Side chains at the interface of a nanobody and a sorting domain protein

The starting design is a 117-residue nanobody modelled against a secretion system C-terminal sorting domain-containing protein from unclassified Ignavibacteria. All structures and changes in binding described here are computed predictions, not measurements.

The target sequence, possibly one domain of the protein: MNNLVPSEFYLGQNYPNPFKEKTTIKYCVAYKTKVQITVYNSEGKEIEKLVDEEKNPGTYEVEFQSAVGSRQLAKGNYFYRLEAGSYSSEKKMQIIK

The starting nanobody: QVQLQESGGGLVQAGGSLRLSCKASGIILSDYFVTWYRQAPGKERELVALIGPGGDTNTVDSVKGRFTISRDNVQNTVYLEMNNLKPEDTAVYYCNADRGPRSADYWGQGTQVTVSS

Here is the predicted structure of the unmutated complex.
Amino acid sequence: MNNLVPSEFYLGQNYPNPFKEKTTIKYCVAYKTKVQITVYNSEGKEIEKLVDEEKNPGTYEVEFQSAVGSRQLAKGNYFYRLEAGSYSSEKKMQIIK
Amino acid sequence: QVQLQESGGGLVQAGGSLRLSCKASGIILSDYFVTWYRQAPGKERELVALIGPGGDTNTVDSVKGRFTISRDNVQNTVYLEMNNLKPEDTAVYYCNADRGPRSADYWGQGTQVTVSS
């Protein structure tokens, strides 16, 4: 039996953490709404929007990569934030080389 | 004025256990990302375990199943419970607290853990 319709919003801690190249972020959407998941560096600069769209209720995963195309992120601490309606949550992750 | 004080380190035989404490004053740790790092001589400091303001935890794979991070909000203290210690766990362990991007971070002075074979 698969519990794909959660009763609450949730932002998971990324795995693996720390990571070199790729990490996966799990999250839950309780109601249909616009969902944003945004990655920031330690200085608060936006690096990437991983999710920026309306989502139906459910449980999801999204991948984050330290290198995309010609861009390669420095090792160090990064943060990601889920915003959906009035819900927000923030997690910390670390890129290593 | 902000202080993080680590304690609980020491000498222990392989297979033994220790519990490290990081007690804070001047800040409320439940508002912070609190991270245990360790650094062995000649090596880079590495993340060991992390607890976020919401209570979610992360431990690195090399210590998964052996180390547990936790927080006591009443005592304003974060713990690292270390079981089945190995000589490769020998290091100075540091507690770090930060609030997220743009925040100042705080460090303790470190506590030595030495695991003899």
């Amino acid at each position: 039996m698969n519990n794909l319709v959660p009763s609450e919003f949730y932002l998971g801690q990324n795995y693996p953490n720390p990571f070199k190249e790729k990490t996966t972020i799990k999250y839950c959407v309780a109601y249909k709404t616009k969902v944003q998941i945004t990655v920031y560096n330690s200085e608060g600069k936006e690096i990437e929007k991983l999710v920026d769209e309306e989502k139906n209720p459910g449980t999801y995963e999204v991948e984050f990569q330290s290198a995309v195309g010609s861009r390669q992120l420095a090792k160090g601490n990064y943060f990601y934030r889920l915003e959906a309606g009035s819900y927000s949550s923030e997690k910390k992750m670390q890129i290593i080389k | 004025q902000v202080q993080l004080q680590e304690s609980g380190g020491g000498l222990v035989q392989a297979g033994g256990s220790l519990r490290l404490s990081c007690k804070a004053s001047g800040i409320i740790l439940s508002d912070y990302f609190v991270t245990w790092y360790r650094q062995a001589p000649g090596k880079e400091r590495e993340l060991v375990a992390l607890i976020g303001p919401g209570g979610d935890t992360n431990t690195v794979d090399s210590v998964k199943g052996r180390f547990t991070i936790s927080r006591d909000n009443v005592q304003n203290t974060v713990y690292l419970e270390m079981n089945n210690l190995k000589p490769e766990d020998t290091a100075v362990y540091y507690c770090n607290a930060d609030r997220g991007p743009r925040s100042a971070d705080y460090w303790g002075q470190g506590t030595q853990v030495t695991v003899s074979s």

Numbering runs sequentially along each chain, without an antibody scheme. The nanobody sits across the target's strands and neighbouring loops. Its CDR1 residue Phe33 lies against target Phe79, Glu90, Lys91 and Lys92. Binder Asp56 forms a salt bridge with Lys91, while binder Asp98 pairs with Lys92, which also meets binder Leu50.

Around this centre, CDR2 residue Asn58 reaches target Gln13 and Asn17, and CDR3 residues Pro101 and Arg102 meet the target loop from Ser42 to Gly44. The framework contributes too: Glu44 pairs with target Lys75, Leu47 rests against target Pro18 and Gln94, Val60 also touches Pro18, and Asp61 hydrogen-bonds to target Tyr15.

Each mutant is made from, and compared with, the best design so far, called the incumbent.

1. Against the incumbent, Pro101Thr is predicted to leave the nanobody a far poorer binder. The CDR3 proline rests against target Gly44 and Phe79, whereas the mutant cannot be placed reliably. Proline restricts the backbone, so its replacement may cost both loop shape and a nonpolar contact.

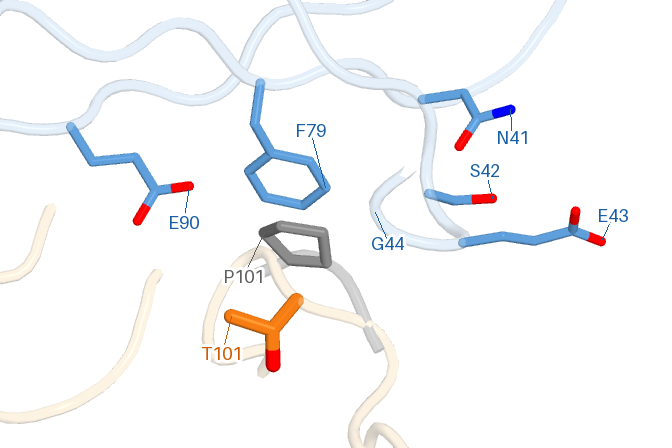
Pro101Thr overlaid on the earlier pose, with the old side chain gray, the new one orange and target residues, including Gly44 and Phe79, blue. Only one of the repeated predictions is pictured each time, with dashes for its possible hydrogen bonds; only those that persist from model to model count as bonds in the text.

2. Under Leu50Arg and Arg102Ser, predicted affinity moves sharply downward. In the incumbent, Leu50 touches target Lys92 and Arg102 lies along target Glu43 and Gly44; the mutant has no dependable bound structure. An arginine beside Lys92 could be repelled, but neither mutation is isolated.

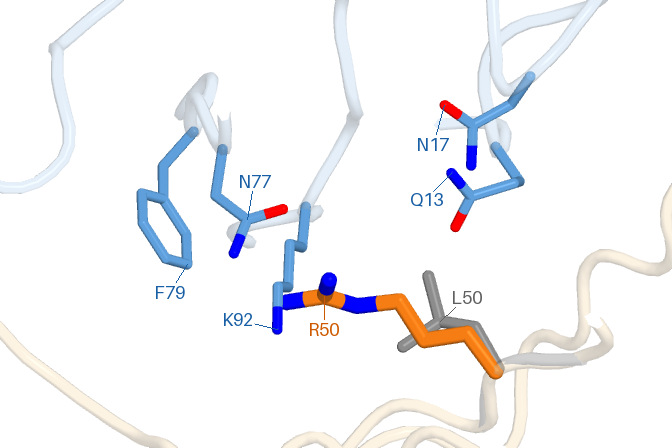
Leu50Arg overlaid on the earlier pose, near target Gln13, Phe79 and Lys92.

3. Asp98Tyr is likely to be very detrimental to binding. It removes the CDR3 carboxylate that pairs with target Lys92, and no convincing complex emerges. A bulky, neutral ring presumably cannot replace that charge partner.

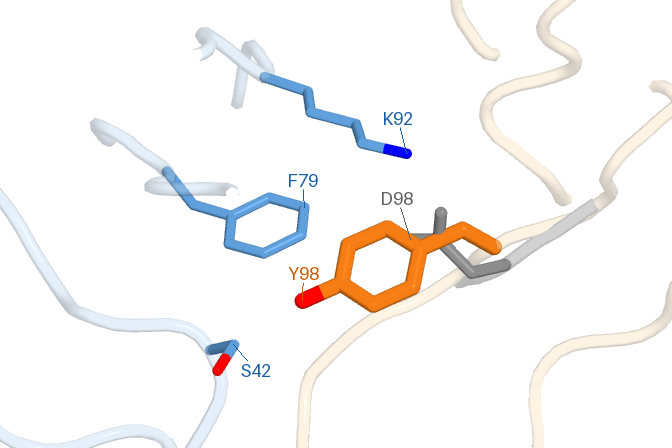
Asp98Tyr on the earlier pose, with target Ser42, Phe79 and Lys92.

4. For Asp56Ser with Gly100Ser, the predicted binding outlook is strongly negative. Asp56 in CDR2 both touches and pairs with target Lys91, while Gly100 in CDR3 only grazes target Phe79. The mutant's placement is uncertain, and either the lost charge or the loss of glycine's backbone freedom could be responsible.

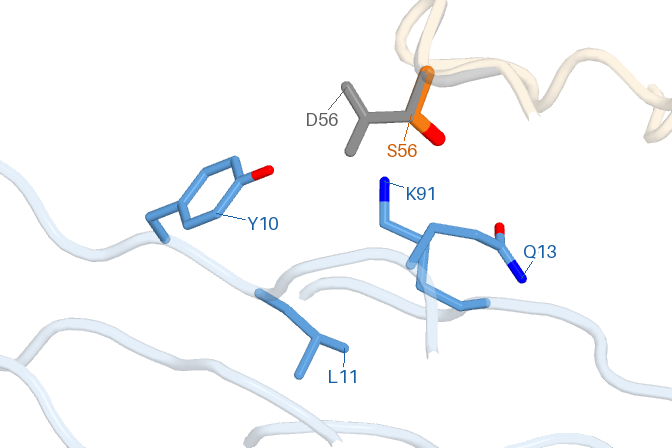
Asp56Ser on the earlier pose, with target Tyr10, Gln13 and Lys91.

5. Gly100Tyr is predicted to leave binding about unchanged, so the incumbent stays. Where glycine only brushes target Phe79, tyrosine lies against target Tyr40, Gly44 and Phe79, and binder Thr35 gains a hydrogen bond to target Lys92. However, binder Pro101 loses its contacts with Gly44 and Phe79, and binder Arg102 loses its backbone hydrogen bond to target Ser42. The gains and losses appear to cancel: a new contact must be weighed against what its neighbours give up.

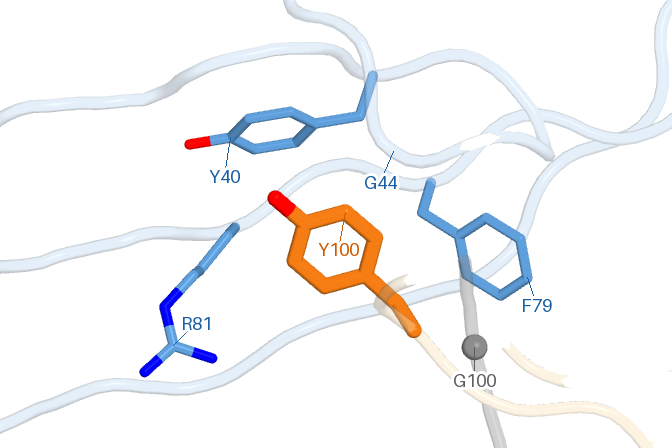
Gly100Tyr beside target Tyr40, Gly44, Phe79 and Arg81.

6. Asp98Trp is predicted to make a much poorer binder than the incumbent. The acid that pairs with target Lys92 is again gone, and the modelled placement is unreliable. Tryptophan, like tyrosine, removes charge while adding bulk, so these possible causes remain entangled.

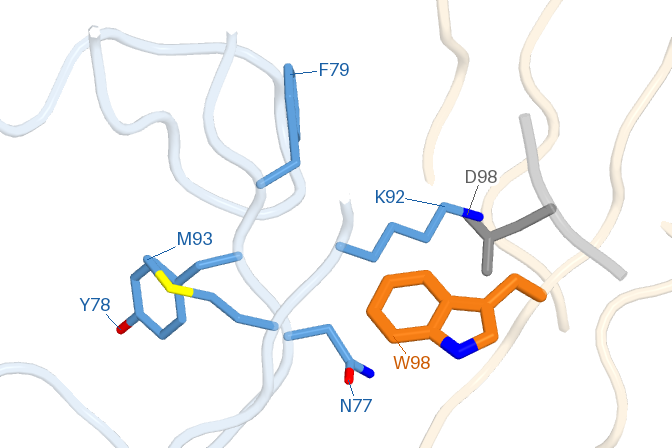
Asp98Trp with target Asn77, Phe79 and Lys92.

7. With Asp56His and Asn58Gly, computed affinity falls steeply. These CDR2 mutations remove the acid facing target Lys91 and the amide side chain at target Gln13 and Asn17. No trustworthy arrangement replaces the old one, and either loss might account for the result.

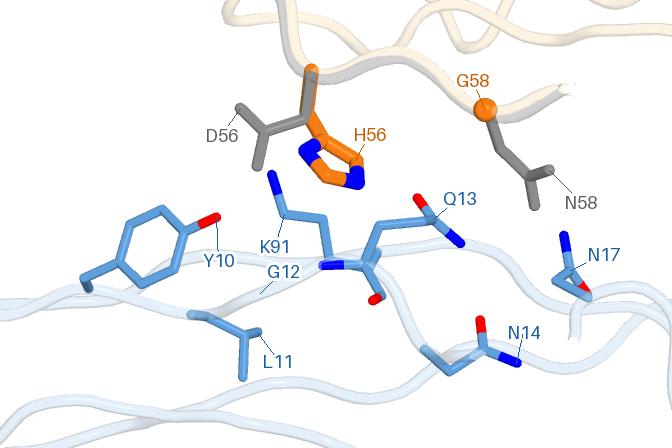
Asp56His and Asn58Gly overlaid on the earlier pose, near target Gln13, Asn17 and Lys91.

8. Asn58Trp together with Gly100Tyr is likely to harm binding severely. Asn58 hydrogen-bonds to target Asn17 and Gly100 skims target Phe79, but the mutant's contacts cannot be assigned. Because Gly100Tyr alone is roughly neutral, suspicion falls on the tryptophan, which may be too large for this polar site.

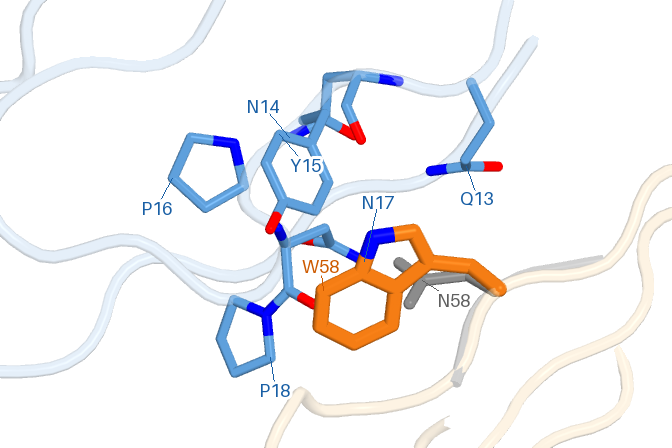
Asn58Trp on the earlier pose, along the target stretch from Gln13 to Pro18.

9. The computed binding outlook for Gly100Leu with Pro101Thr is strongly negative. This part of CDR3 normally meets target Gly44 and Phe79, and the mutant finds no clear seat. Pro101Thr alone is already very damaging, so all we learn about the leucine is that it does not rescue the design.

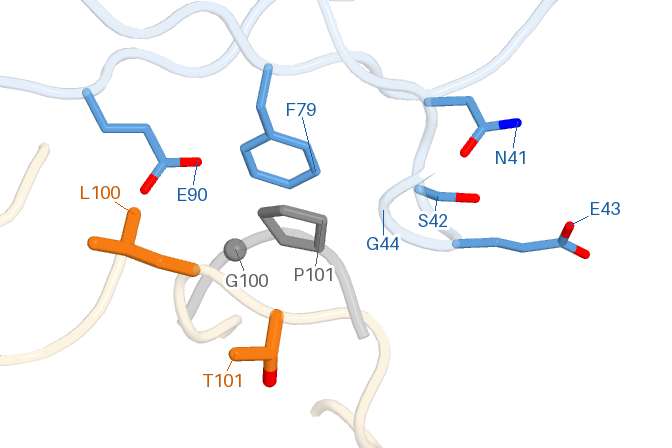
Gly100Leu and Pro101Thr overlaid on the earlier pose, near target Gly44 and Phe79.

10. Arg102Glu is predicted to weaken binding greatly. The CDR3 arginine lies against target Glu43 and Gly44 while its backbone bonds to that of target Ser42. The mutant gives no reliable geometry, but repulsion between the new glutamate and Glu43 is a reasonable inference.

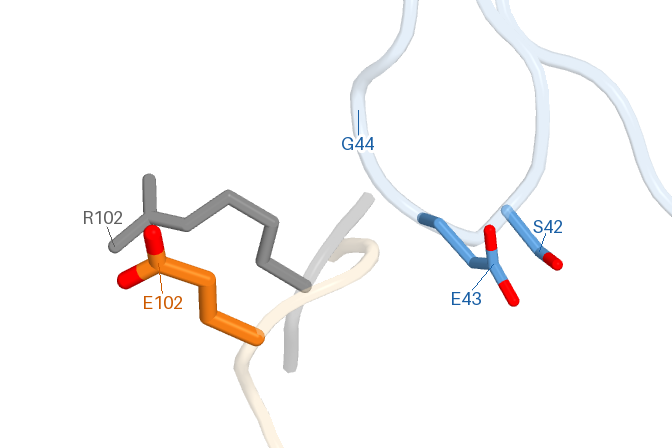
Arg102Glu on the earlier pose, with target Ser42, Glu43 and Gly44.

11. Pro101Leu is predicted to leave the nanobody a poorer binder. The proline's contacts with target Gly44 and Phe79 give way to an uncertain placement. The penalty is smaller than with threonine, perhaps because leucine preserves nonpolar character, although it too lacks the constraining ring.

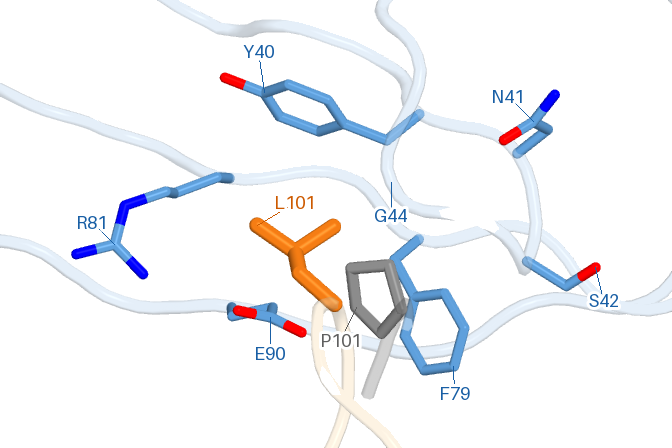
Pro101Leu among target Tyr40, Gly44, Phe79 and Arg81.

12. Under Arg102Leu, predicted affinity moves upward, and this mutant becomes the incumbent. Leucine keeps the backbone hydrogen bond to target Ser42 and the contact with Glu43, losing the one with Gly44. A positive charge therefore seems dispensable here, though the contacts do not explain the improvement.

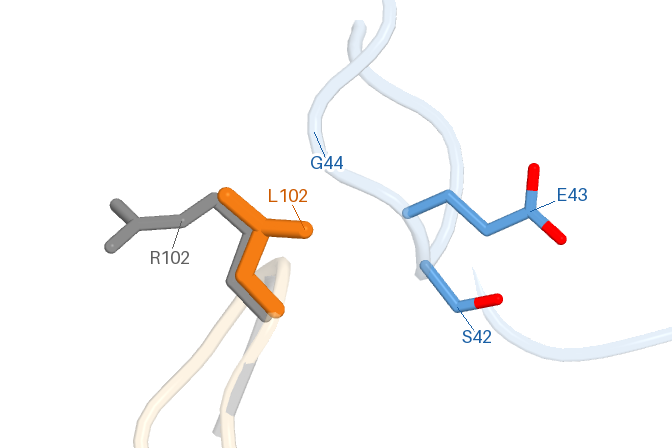
Arg102Leu beside target Ser42, Glu43 and Gly44.

13. Asn96Thr is likely to be highly detrimental to binding, relative to the new incumbent. This CDR3 asparagine makes only glancing contact with target Lys92, yet the mutant has no credible bound position. So light a contact does not explain the loss; branched threonine may disturb the base of the loop.

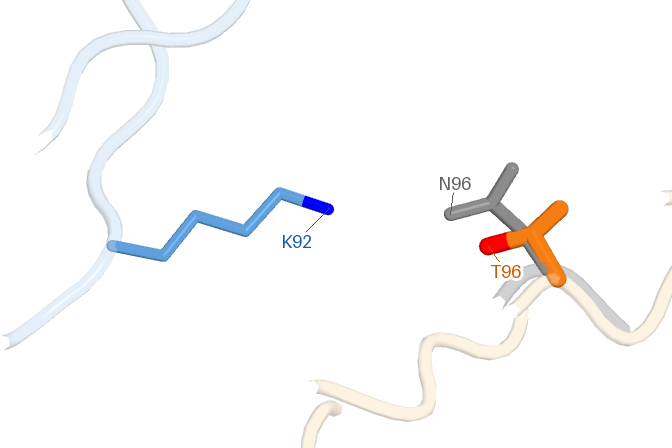
Asn96Thr overlaid on the earlier pose, with target Lys92.

14. For Phe33Met, the predicted binding outlook is very unfavorable. The CDR1 ring spans target Phe79, Glu90, Lys91 and Lys92, and with methionine the complex is poorly defined. A flexible chain probably cannot reproduce the broad, flat surface that phenylalanine offers these strands.

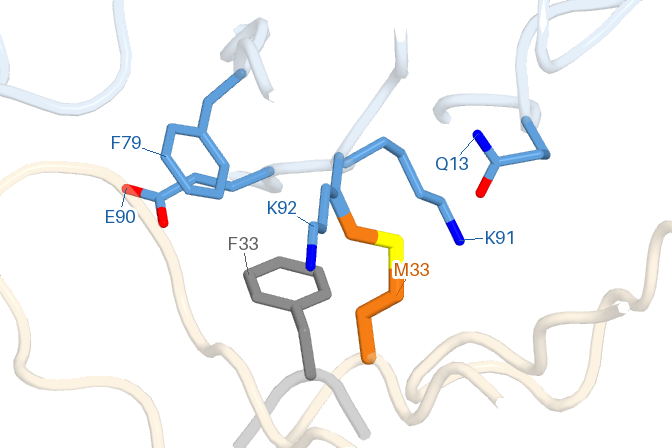
Phe33Met with target Phe79, Glu90, Lys91 and Lys92.

15. Asp105Glu is predicted to strengthen binding and is carried forward alongside Leu102. The CDR3 aspartate has no persistent contact with the target, whereas glutamate just reaches target Asn77. The extra methylene may help by extending the same charge farther, but this faint contact is thin evidence for a mechanism.

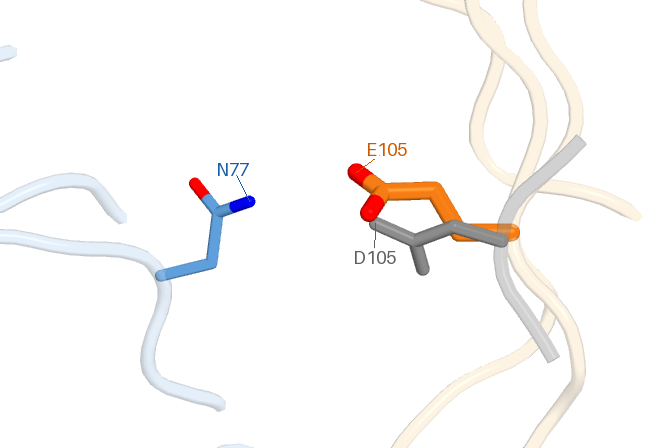
Asp105Glu with target Asn77.

16. Ser30Arg with Leu102Arg is predicted to yield a better binder, and the new incumbent keeps both along with Glu105. Position 30 in CDR1 makes no lasting target contact before or after. The restored Arg102 retains the contacts with target Ser42 and Glu43 and regains Gly44, which binder Pro101 now loses. Since leucine earlier outperforms arginine at 102, it is tempting to credit Arg30, but the background has changed and no mutant tests Arg30 alone. The contacts leave this gain unexplained.

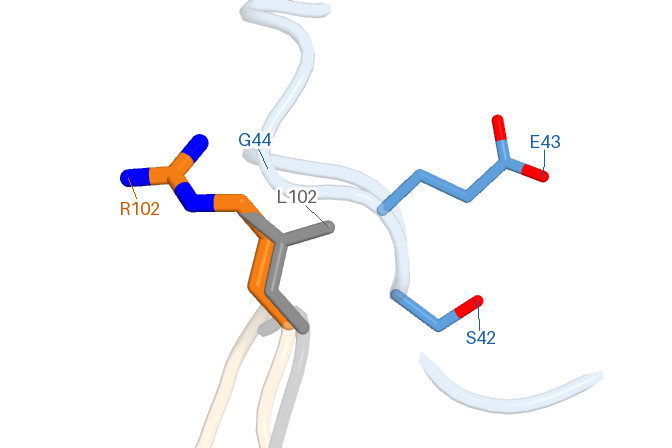
Leu102Arg beside target Ser42, Glu43 and Gly44.

17. Under Asn58Leu, modelled affinity drops sharply. Asparagine sits against target Gln13 and hydrogen-bonds to Asn17, while the mutant cannot be positioned with confidence. Leucine is similar in size but nonpolar, which suggests that this CDR2 site depends on polar chemistry as well as fit.

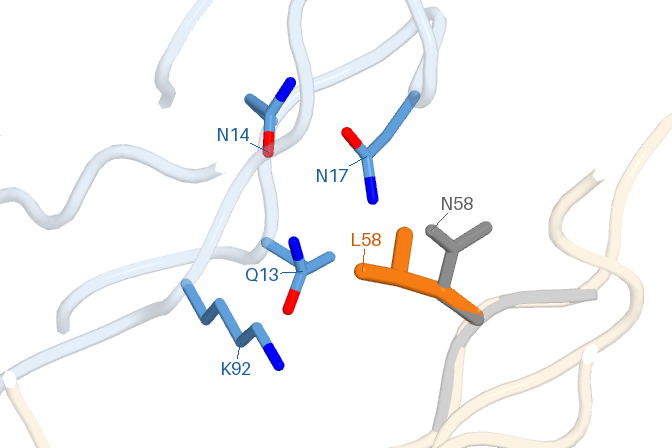
Asn58Leu on the earlier pose, near target Gln13, Asn14 and Asn17.

18. Phe33Tyr with Arg102Met is likely to be very damaging to binding. Tyr33 gains a hydrogen bond to the backbone of target Glu90 and still touches Lys91 and Lys92, but it no longer lies against Phe79 or Glu90. Binder Leu50 and Asp56 lose their close packing with Lys92 and Lys91, respectively. Met102 keeps target Ser42 and Glu43 and loses Gly44, just as the tolerated leucine does. This hints that the added hydroxyl unsettles the central packing, although the mutations are not tested separately.

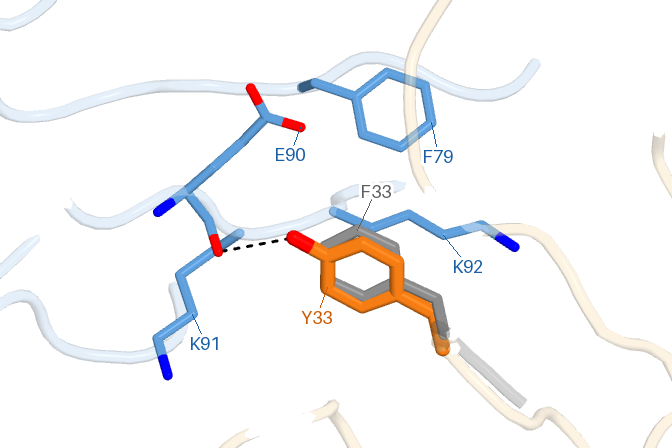
Phe33Tyr with target Phe79, Glu90, Lys91 and Lys92.

19. For Asp56Glu with Arg102Tyr, the expected effect on binding is strongly negative. In the incumbent, Asp56 pairs with target Lys91 and Arg102 follows the target loop at Ser42; no dependable complex is found for the mutant. Glutamate preserves the charge, so its extra length, the tyrosine ring, or both may be at fault.

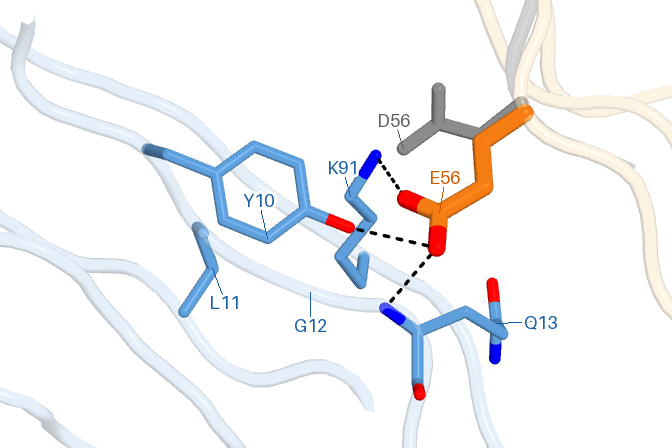
Asp56Glu overlaid on the earlier pose, near target Tyr10, Gln13 and Lys91.

The best design overall is mutant 16: QVQLQESGGGLVQAGGSLRLSCKASGIILRDYFVTWYRQAPGKERELVALIGPGGDTNTVDSVKGRFTISRDNVQNTVYLEMNNLKPEDTAVYYCNADRGPRSAEYWGQGTQVTVSS

It differs from the start by Ser30Arg and Asp105Glu, since position 102 has returned to arginine. It is predicted to bind far better than the starting design, with moderate confidence in the modelled interface. Most original contacts persist, although binder Val60 no longer rests on target Pro18, binder Pro101 loses target Gly44, and binder Asp61 adds close contact with target Tyr15.

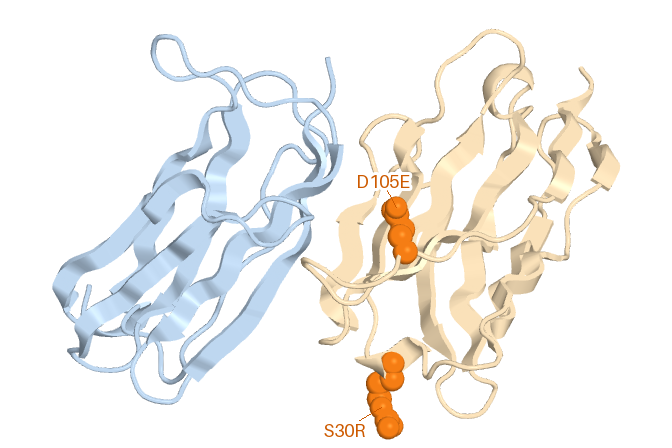
The final complex, with the target pale blue, the binder pale orange and the side chains changed by Ser30Arg and Asp105Glu as orange spheres.

For this target, the predictions favor a binder that covers the strand surface around Phe79 and supplies acidic partners for Lys91 and Lys92. On the nanobody, that means phenylalanine at 33, nonpolar leucine at 50 and short acids at 56 and 98, though the evidence for 50 and 56 comes only from paired mutations. They also favor asparagine at 58 and 96, proline at 101, and a residue at 102, such as arginine or leucine, that keeps the backbone bond to target Ser42. Glutamate at 105 helps at the edge, and arginine at 30 belongs to the best design without an established role.

The changes to avoid are a flexible side chain or, probably, an added hydroxyl at binder position 33, aromatic bulk at 98, hydrophobic residues at 58, threonine at 96, loss of the proline at 101, and an acid at 102 beside target Glu43. The predictions favor keeping the central packing and charge pairs intact and seeking gains at the periphery.